Fitting a minibinder to a Flammeovirga outer membrane protein

A helix rich in leucine, isoleucine and phenylalanine offers a binder plenty of oily surface, but few polar groups to fix its position. The site considered here, on an outer membrane protein beta-barrel domain-containing protein from Flammeovirga, combined such a helix with lysines at one end and a patch of beta strands alongside. The chemical problem was to match all of these with a helical minibinder of 81 residues.

Target sequence: MFKKILILFSIIFFSATVYAQEKCNAISFSVSRGVNMTNDNPFYGLSMDYSRSIKNSNFSTGMALMWDEEKEPNRYVQNLTVAVTAGYKINDKWSIGSGIAKGFLNNENERRDYQFNNGDWSTGLTATYTLKVTPKHVVSLTSSLEYNITQQEYSLSFDLNYTLPW

Starting binder: SRENSLEAAEFAKDQVDEFVEEDDDVDDEVKKLKEQIDEAVDKMRELVDDDDTSDDEFDAAADELQKLLFKFTVTAVMNLD

Predicted starting complex, target first:
Amino acid sequence: MFKKILILFSIIFFSATVYAQEKCNAISFSVSRGVNMTNDNPFYGLSMDYSRSIKNSNFSTGMALMWDEEKEPNRYVQNLTVAVTAGYKINDKWSIGSGIAKGFLNNENERRDYQFNNGDWSTGLTATYTLKVTPKHVVSLTSSLEYNITQQEYSLSFDLNYTLPW
Amino acid sequence: SRENSLEAAEFAKDQVDEFVEEDDDVDDEVKKLKEQIDEAVDKMRELVDDDDTSDDEFDAAADELQKLLFKFTVTAVMNLD
């Protein structure tokens, strides 16, 4: 499973080189902290996102690979999630986004202290504020409200993003 | 350069091939997209070899392949077990 996901990300990443257009692509790396609002458990995450702006519009589309670890009272739950995303740039400072995500099982170990995000579907809304722009990188902050459709749980998180546009 | 674009296309095609080989029960739509990607890479290879290829013609072929690669990836994600 994880090998297949890495193959898919290599395909999407190199697709940007296949058709090189100025300033329509971006890759982002993010760290997050949040809380599962349904059970009050905190979580941390790391993510990678590729996005592509749609020419002559404020819209963008992309994919994200997201890993997070939720702290439950007696165990940790790790989740690996892939999302298809869409974004809309409101102005130079603010953008909003949404997506559909699918969680995956970690195939290496089934342990009592881990809970699989096995096939869970989720959706969410994001708001992103640009903190700093230089010619080569962007730093931004994202607030996210996520709804796990399968488990009927919702989460709130904040991400610090480092973006390399090209 | 057009050669760099083609090199990326060949690499992406190899990764598409590896993805399909990893699964015995690949969805029919994923297989169809693989075939379309193969054809689109062949088209790009032809255009790189043709000295008379215009930038607009090459860009259109590259854009088509990029769209197919994205569609393949989304479709494959939606069909993962």
């Amino acid at each position: 499973m994880f090998k297949k996901i890495l193959i898919l990300f290599s395909i999407i990443f190199f697709s940007a080189t296949v058709y090189a257009q100025e300033k329509c692509n971006a890759i982002s790396f993010s760290v997050s902290r949040g809380v599962n609002m349904t059970n009050d458990n905190p979580f941390y995450g790391l993510s990678m996102d590729y996005s592509r702006s749609i020419k002559n519009s404020n819209f963008s589309t992309g994919m994200a690979l997201m890993w997070d670890e939720e702290k439950e009272p007696n165990r940790y739950v790790q989740n690996l999630t892939v999302a298809v995303t869409a974004g809309y740039k409101i102005n130079d400072k603010w953008s909003i986004g949404s997506g559909i995500a699918k969680g995956f099982l970690n195939n290496e170990n089934e342990r009592r202290d881990y809970q699989f995000n096995n096939g869970d579907w989720s959706t969410g809304l994001t708001a992103t504020y640009t903190l700093k722009v230089t010619p080569k990188h962007v730093v931004s902050l994202t607030s996210s409200l996520e709804y796990n459709i399968t488990q009927q749980e919702y989460s709130l998180s904040f991400d610090l993003n480092y973006t390399l546009p090209w | 350069s057009r050669e760099n674009s083609l090199e990326a296309a060949e690499f992406a095609k190899d990764q598409v091939d590896e993805f399909v080989e990893e699964d015995d029960d690949v969805d029919d739509e994923v297989k169809k997209l693989k075939e379309q990607i193969d054809e689109a890479v062949d088209k790009m290879r032809e255009l790189v070899d043709d000295d008379d290829t215009s930038d607009d013609e090459f860009d259109a072929a590259a854009d088509e392949l990029q769209k197919l690669l994205f569609k393949f990836t989304v479709t494959a994600v939606m069909n993962l077990d």

All structures and effects on binding were computed with a model rather than measured. In the starting complex, the binder's first and third helices lay along the target's N-terminal helix, and the third also reached the strands. Each candidate was made from the template, meaning the best design so far, and compared with it.

The first candidate carried L69T, in the binder's third helix, where Leu69 rested against the target's Ile11 and Ser15. Predicted binding was reduced. The model could not place this binder with confidence, so its new contacts were unknown, but a shorter, more polar threonine would plausibly cover Ile11 less well.

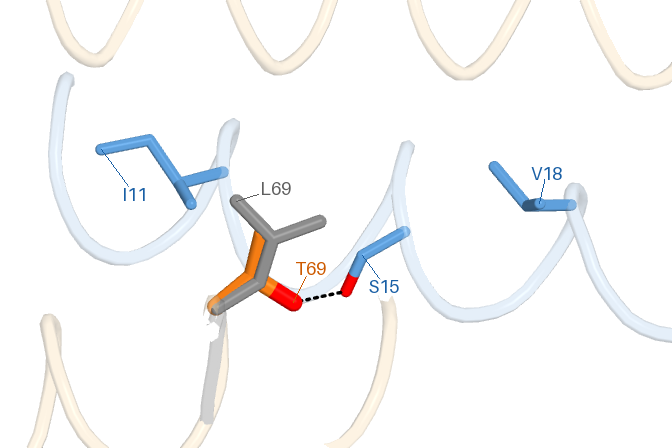
L69T beside target Ile11, Ser15 and Val18, with the old side chain in gray, the new one in orange and target residues in blue. Throughout, dashed lines are the polar contacts of just the one model drawn; the text follows the consensus of the predictions, so the two can differ.

L69M replaced the same leucine, next to target Ile11 and Ser15, with a flexible, nonpolar methionine. This candidate underperformed in silico and also lacked a reliable pose. Taken together, the two substitutions suggested that leucine's particular shape mattered as well as its oiliness. The starting design remained the template.

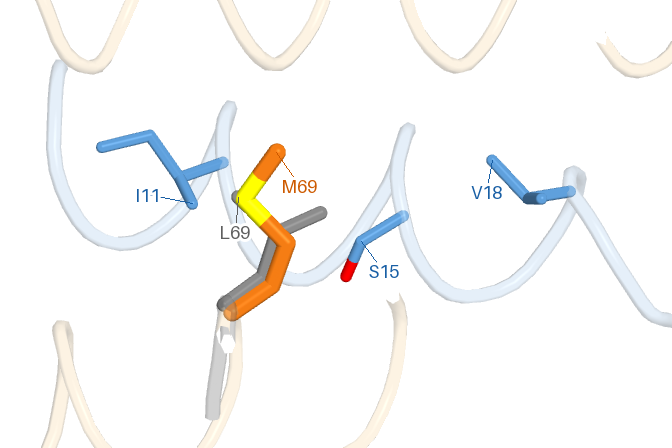
L69M beside target Ile11, Ser15 and Val18.

Next came F11Q/Q66Y/V74T. In the binder's first helix, Phe11 touched target Phe14. In the third, Gln66 lay against target Tyr19 and hydrogen-bonded to Arg52 and the backbone of Ser15, while binder Val74 met target Val84. Predicted affinity rose sharply, and this candidate became the template.

Tyr66 gave up the hydrogen bonds but leaned on target Ser15 and Arg52, and Gln11 and Thr74 kept their predecessors' partners. Elsewhere, binder Gln15 reached target Phe14 and binder Val77 reached target Leu8 and Phe104, although binder Glu18 lost its salt bridge to target Lys3. A broad aromatic ring may have suited the junction of helix and strands, but the gain could not be assigned to any one mutation.

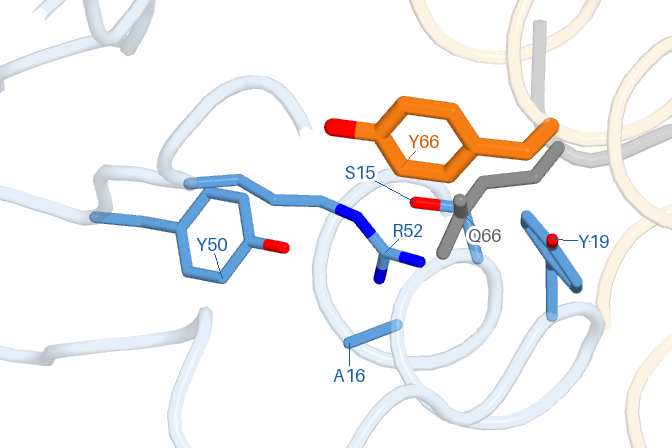
Q66Y among target Ser15, Ala16, Tyr19, Tyr50 and Arg52.

E18K reversed a charge in the first helix, where Glu18 touched target Ile7. Predicted binding was essentially unchanged, and the mutation was not kept. Lys18 still touched Ile7, while binder Glu22 lost contact with target Lys4. The carbon stem of either side chain could probably serve against the isoleucine, and this template had no salt bridge at position 18 to lose.

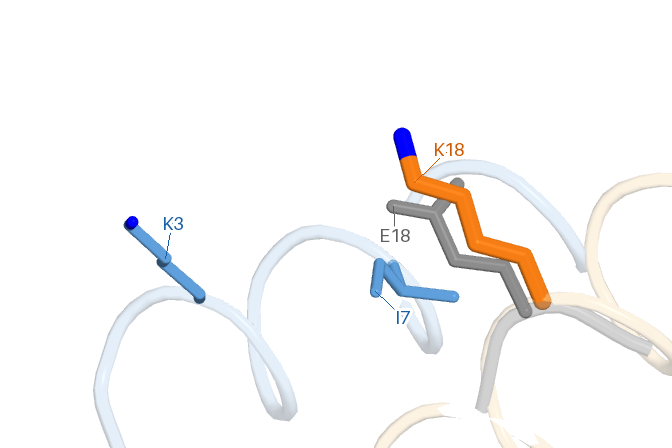
E18K near target Lys3 and Ile7.

Q15V/D23Q/A62Q spanned the length of the target helix. Binder Gln15 hydrogen-bonded to target Ser10 and touched Ile11 and Phe14, the loop residue Asp23 formed a salt bridge with target Lys4, and binder Ala62 sat against target Val18 and Tyr19. The combination was predicted to destabilize the complex greatly.

Val15 kept the nonpolar contacts without the hydrogen bond, and Gln23 only grazed Lys4. Gln62 added a hydrogen bond to the Val18 backbone, and the third helix gained contact with target Met63, but binder Glu18 and Glu22 lost packing near the start of the target helix. The loss of polar anchors may have outweighed those gains.

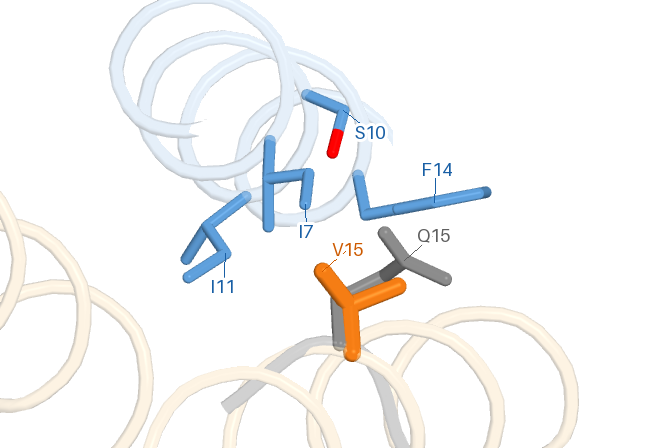
Q15V with target Ile7, Ser10, Ile11 and Phe14.

F72K put a lysine in the third helix, where Phe72 contacted target Leu8 and Ile11. Predicted affinity fell steeply, and no dependable arrangement of the complex emerged. The likely cost was trading an aromatic surface for a charge that prefers water to two hydrocarbon neighbors.

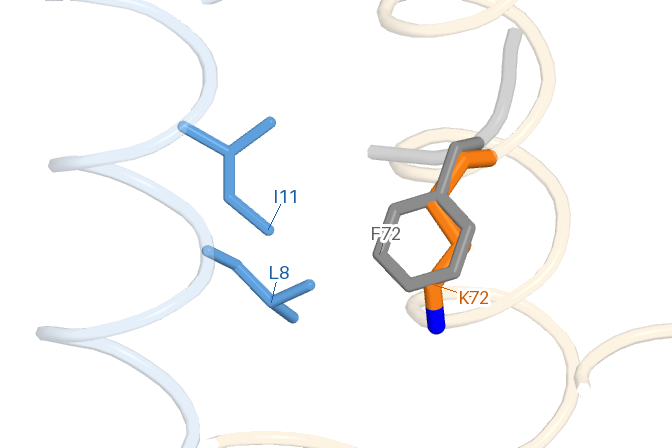
F72K next to target Leu8 and Ile11.

In A9I/F19N/A62S, the binder residues replaced were Ala9, which only brushed target Val18, Phe19, which lay across target Lys4, Ile7 and Leu8, and Ala62, beside target Val18 and Tyr19. The candidate underperformed badly in silico, and its placement was uncertain. Exchanging the large Phe19 ring for a small amide was a reasonable suspect, though either alanine mutation could have contributed.

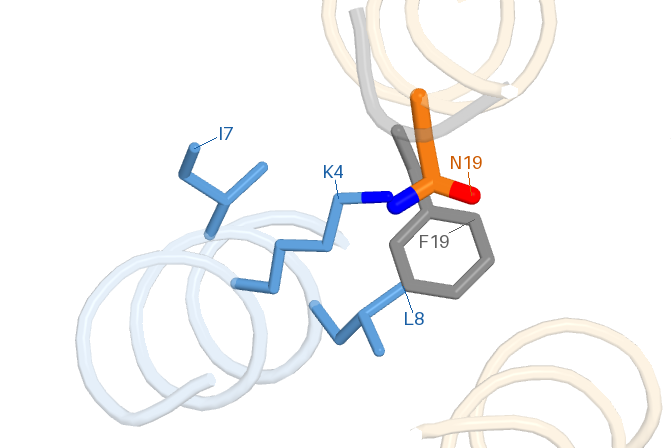
F19N alongside target Lys4, Ile7 and Leu8.

A62V changed only the third-helix alanine facing target Val18 and Tyr19. Predicted binding was greatly reduced, with no trustworthy pose to inspect. Valine branches close to the backbone, so it may have crowded this spot or strained the helix. Glutamine had found room here earlier, which argued against size alone, although it and serine had appeared only in combinations that also fared poorly.

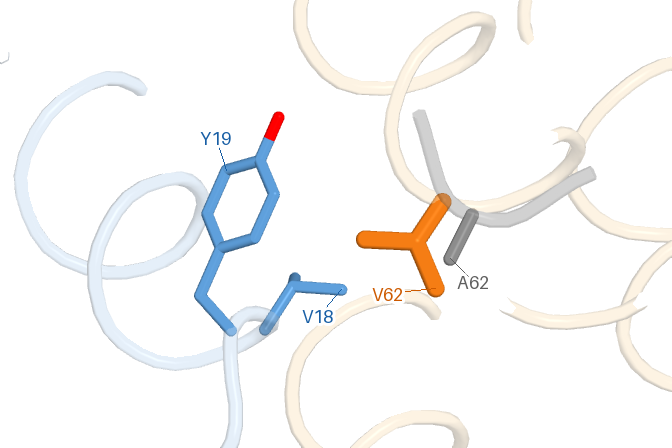
A62V facing target Val18 and Tyr19.

Q11E/F70A/T74V altered binder Gln11, which touched target Phe14, binder Phe70, which bridged target Ile12 and Gly62, and binder Thr74, which met target Val84. Predicted affinity dropped far below the template's, and the model did not settle on a binding mode. Removing a ring that linked the target's helix and strands could explain this, but the new charge and the return to valine were not tested separately.

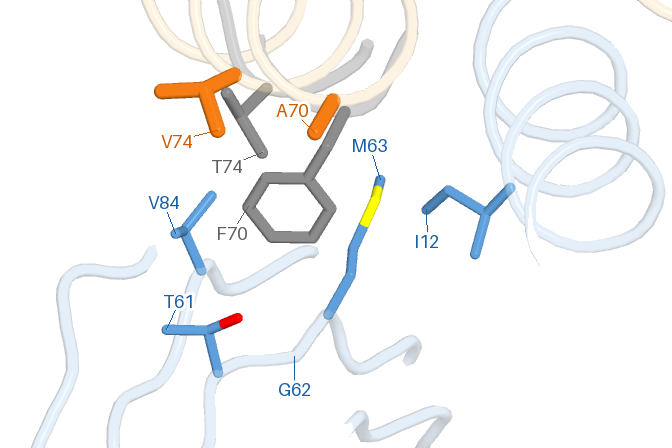
F70A and T74V with target Ile12, Thr61, Gly62, Met63 and Val84.

A76L enlarged a third-helix residue whose methyl group met target Leu8. The mutation was predicted to destabilize the complex severely. No confident structure showed why, but the helices probably approached too closely here to admit a leucine, however suitable its chemistry.

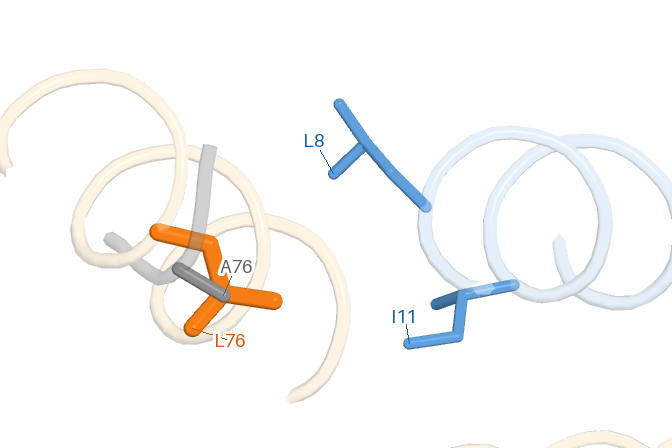
A76L opposite target Leu8 and Ile11.

F72M/T73E/V77L changed three binder residues surrounding target Leu8. On the target, Phe72 also touched Ile11, Thr73 touched Ile12 and Met63, and Val77 touched Val82 and Phe104. Predicted binding was much reduced, and the new contacts could not be read reliably. Burying a glutamate among nonpolar groups seemed the likeliest penalty, though the other two changes in shape may have added to it.

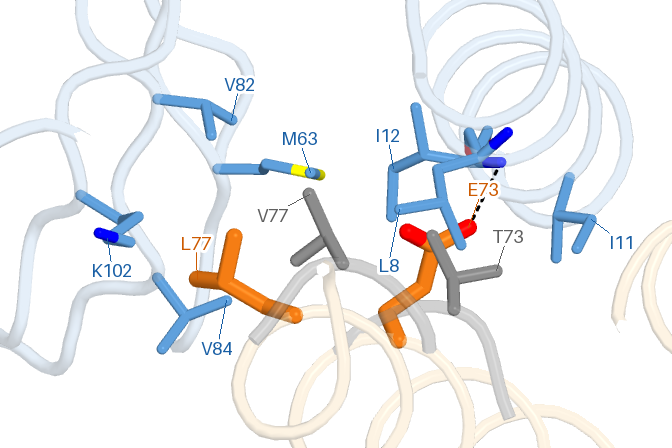
T73E and V77L amid target Leu8, Ile11, Ile12, Met63, Val82, Val84 and Lys102.

T73S removed a single methyl group from the threonine lying against target Leu8, Ile12 and Met63. This candidate outperformed the template in silico and replaced it. Ser73 lost the Met63 contact, kept the other two and formed a hydrogen bond to the Leu8 backbone. The salt bridge from binder Glu18 to target Lys3 also returned. The smaller side chain may have let its hydroxyl approach the target backbone, in a space that would poorly suit a larger, charged glutamate.

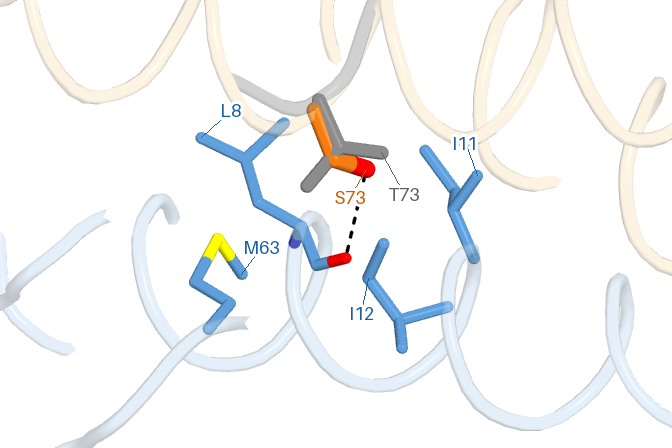
T73S with target Leu8, Ile11, Ile12 and Met63.

V77Q introduced an amide near the end of the third helix, where Val77 nestled among target Leu8, Val82 and Phe104. A large fall in predicted affinity followed, and the binder's position was left in doubt. Glutamine would presumably have had to shed water in this oily pocket without finding good hydrogen-bond partners.

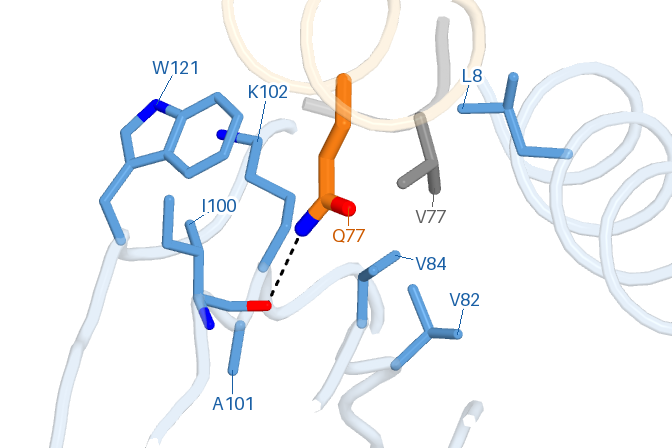
V77Q near target Leu8, Val82, Val84, Ile100, Ala101, Lys102 and Trp121.

Q15S/F70M/L80M involved both contact helices and the binder's tail. On the target, Gln15 hydrogen-bonded to Ser10 and touched Ile11 and Phe14, Phe70 covered Ile12, Thr61 and Gly62, and Leu80 met Lys4 and Phe104 while its backbone bonded to Lys102. The candidate underperformed by a wide margin in silico.

Ser15 retained only Ile11, Met70 retained only Ile12, and both the Ser73 hydrogen bond and the Glu18 salt bridge disappeared from the binder. Met80 added contacts with target Met1, Ile5 and Leu8, and binder Tyr66 gained a hydrogen bond to target Tyr50. These additions apparently could not offset the losses along the target helix and strands.

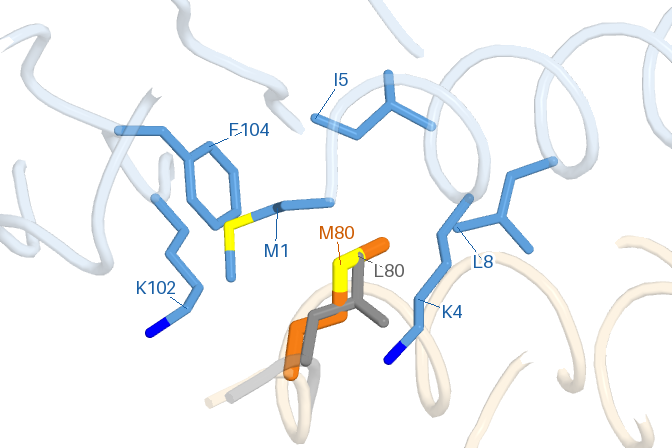
L80M among target Met1, Lys4, Ile5, Leu8, Lys102 and Phe104.

A12P placed a proline in the first helix, where Ala12 made only glancing contact with target Ile11 and Phe14. Predicted binding was reduced, so the template stayed. Pro12 likewise skimmed the target. Binder Ala9 and Met78 gained packing on target Val18 and Lys102, respectively, but binder Ser5 lost its packing on Val18, binder Gln15 slipped off Phe14, and the Glu18 salt bridge broke. Proline cannot donate a backbone hydrogen bond, and it may have distorted the helix enough to shift these neighbors.

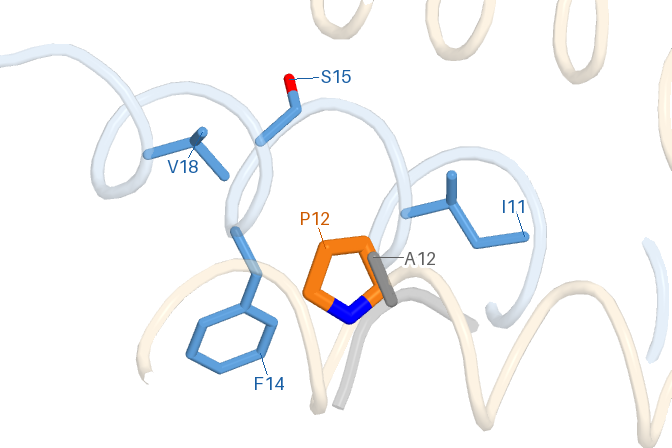
A12P beside target Ile11, Phe14, Ser15 and Val18.

The best design overall was therefore F11Q/Q66Y/T73S/V74T, with a confidently modelled interface and predicted binding greatly improved over the start.

Final binder: SRENSLEAAEQAKDQVDEFVEEDDDVDDEVKKLKEQIDEAVDKMRELVDDDDTSDDEFDAAADELYKLLFKFSTTAVMNLD

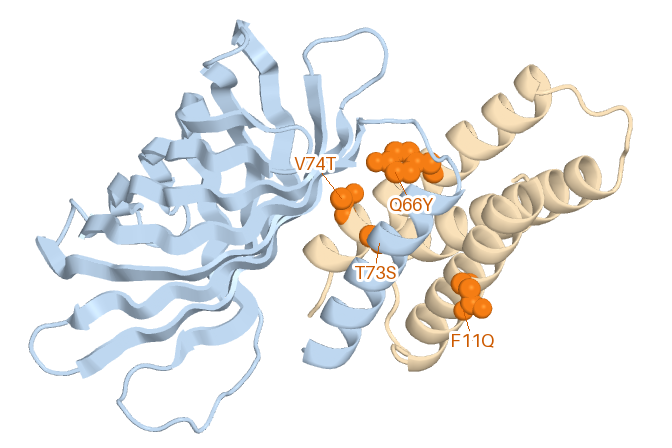
The final complex, with the target in pale blue, the binder in pale orange and the side chains that differ from the start as orange spheres.

For this target, the predictions favored a closely fitted nonpolar face around its Leu8, Ile11 and Ile12. On the binder, single mutations supported leucine at 69, phenylalanine at 72, a small alanine at 76 and valine at 77, along with alanine at 62 farther along the helix. Position 73 did best with serine, whose small hydroxyl could reach the target backbone.

Evidence from combined mutations was less direct, but it favored aromatic rings at binder positions 19, 66 and 70, glutamine at 15 facing target Ser10, and aspartate at 23 facing target Lys4. Binder Gln11 and Thr74 arrived with Tyr66, leaving their own value unresolved, while position 18 tolerated either charge. The predictions argued against charges or amides in the oily core, branched replacements for closely packed alanines, and proline within the first helix.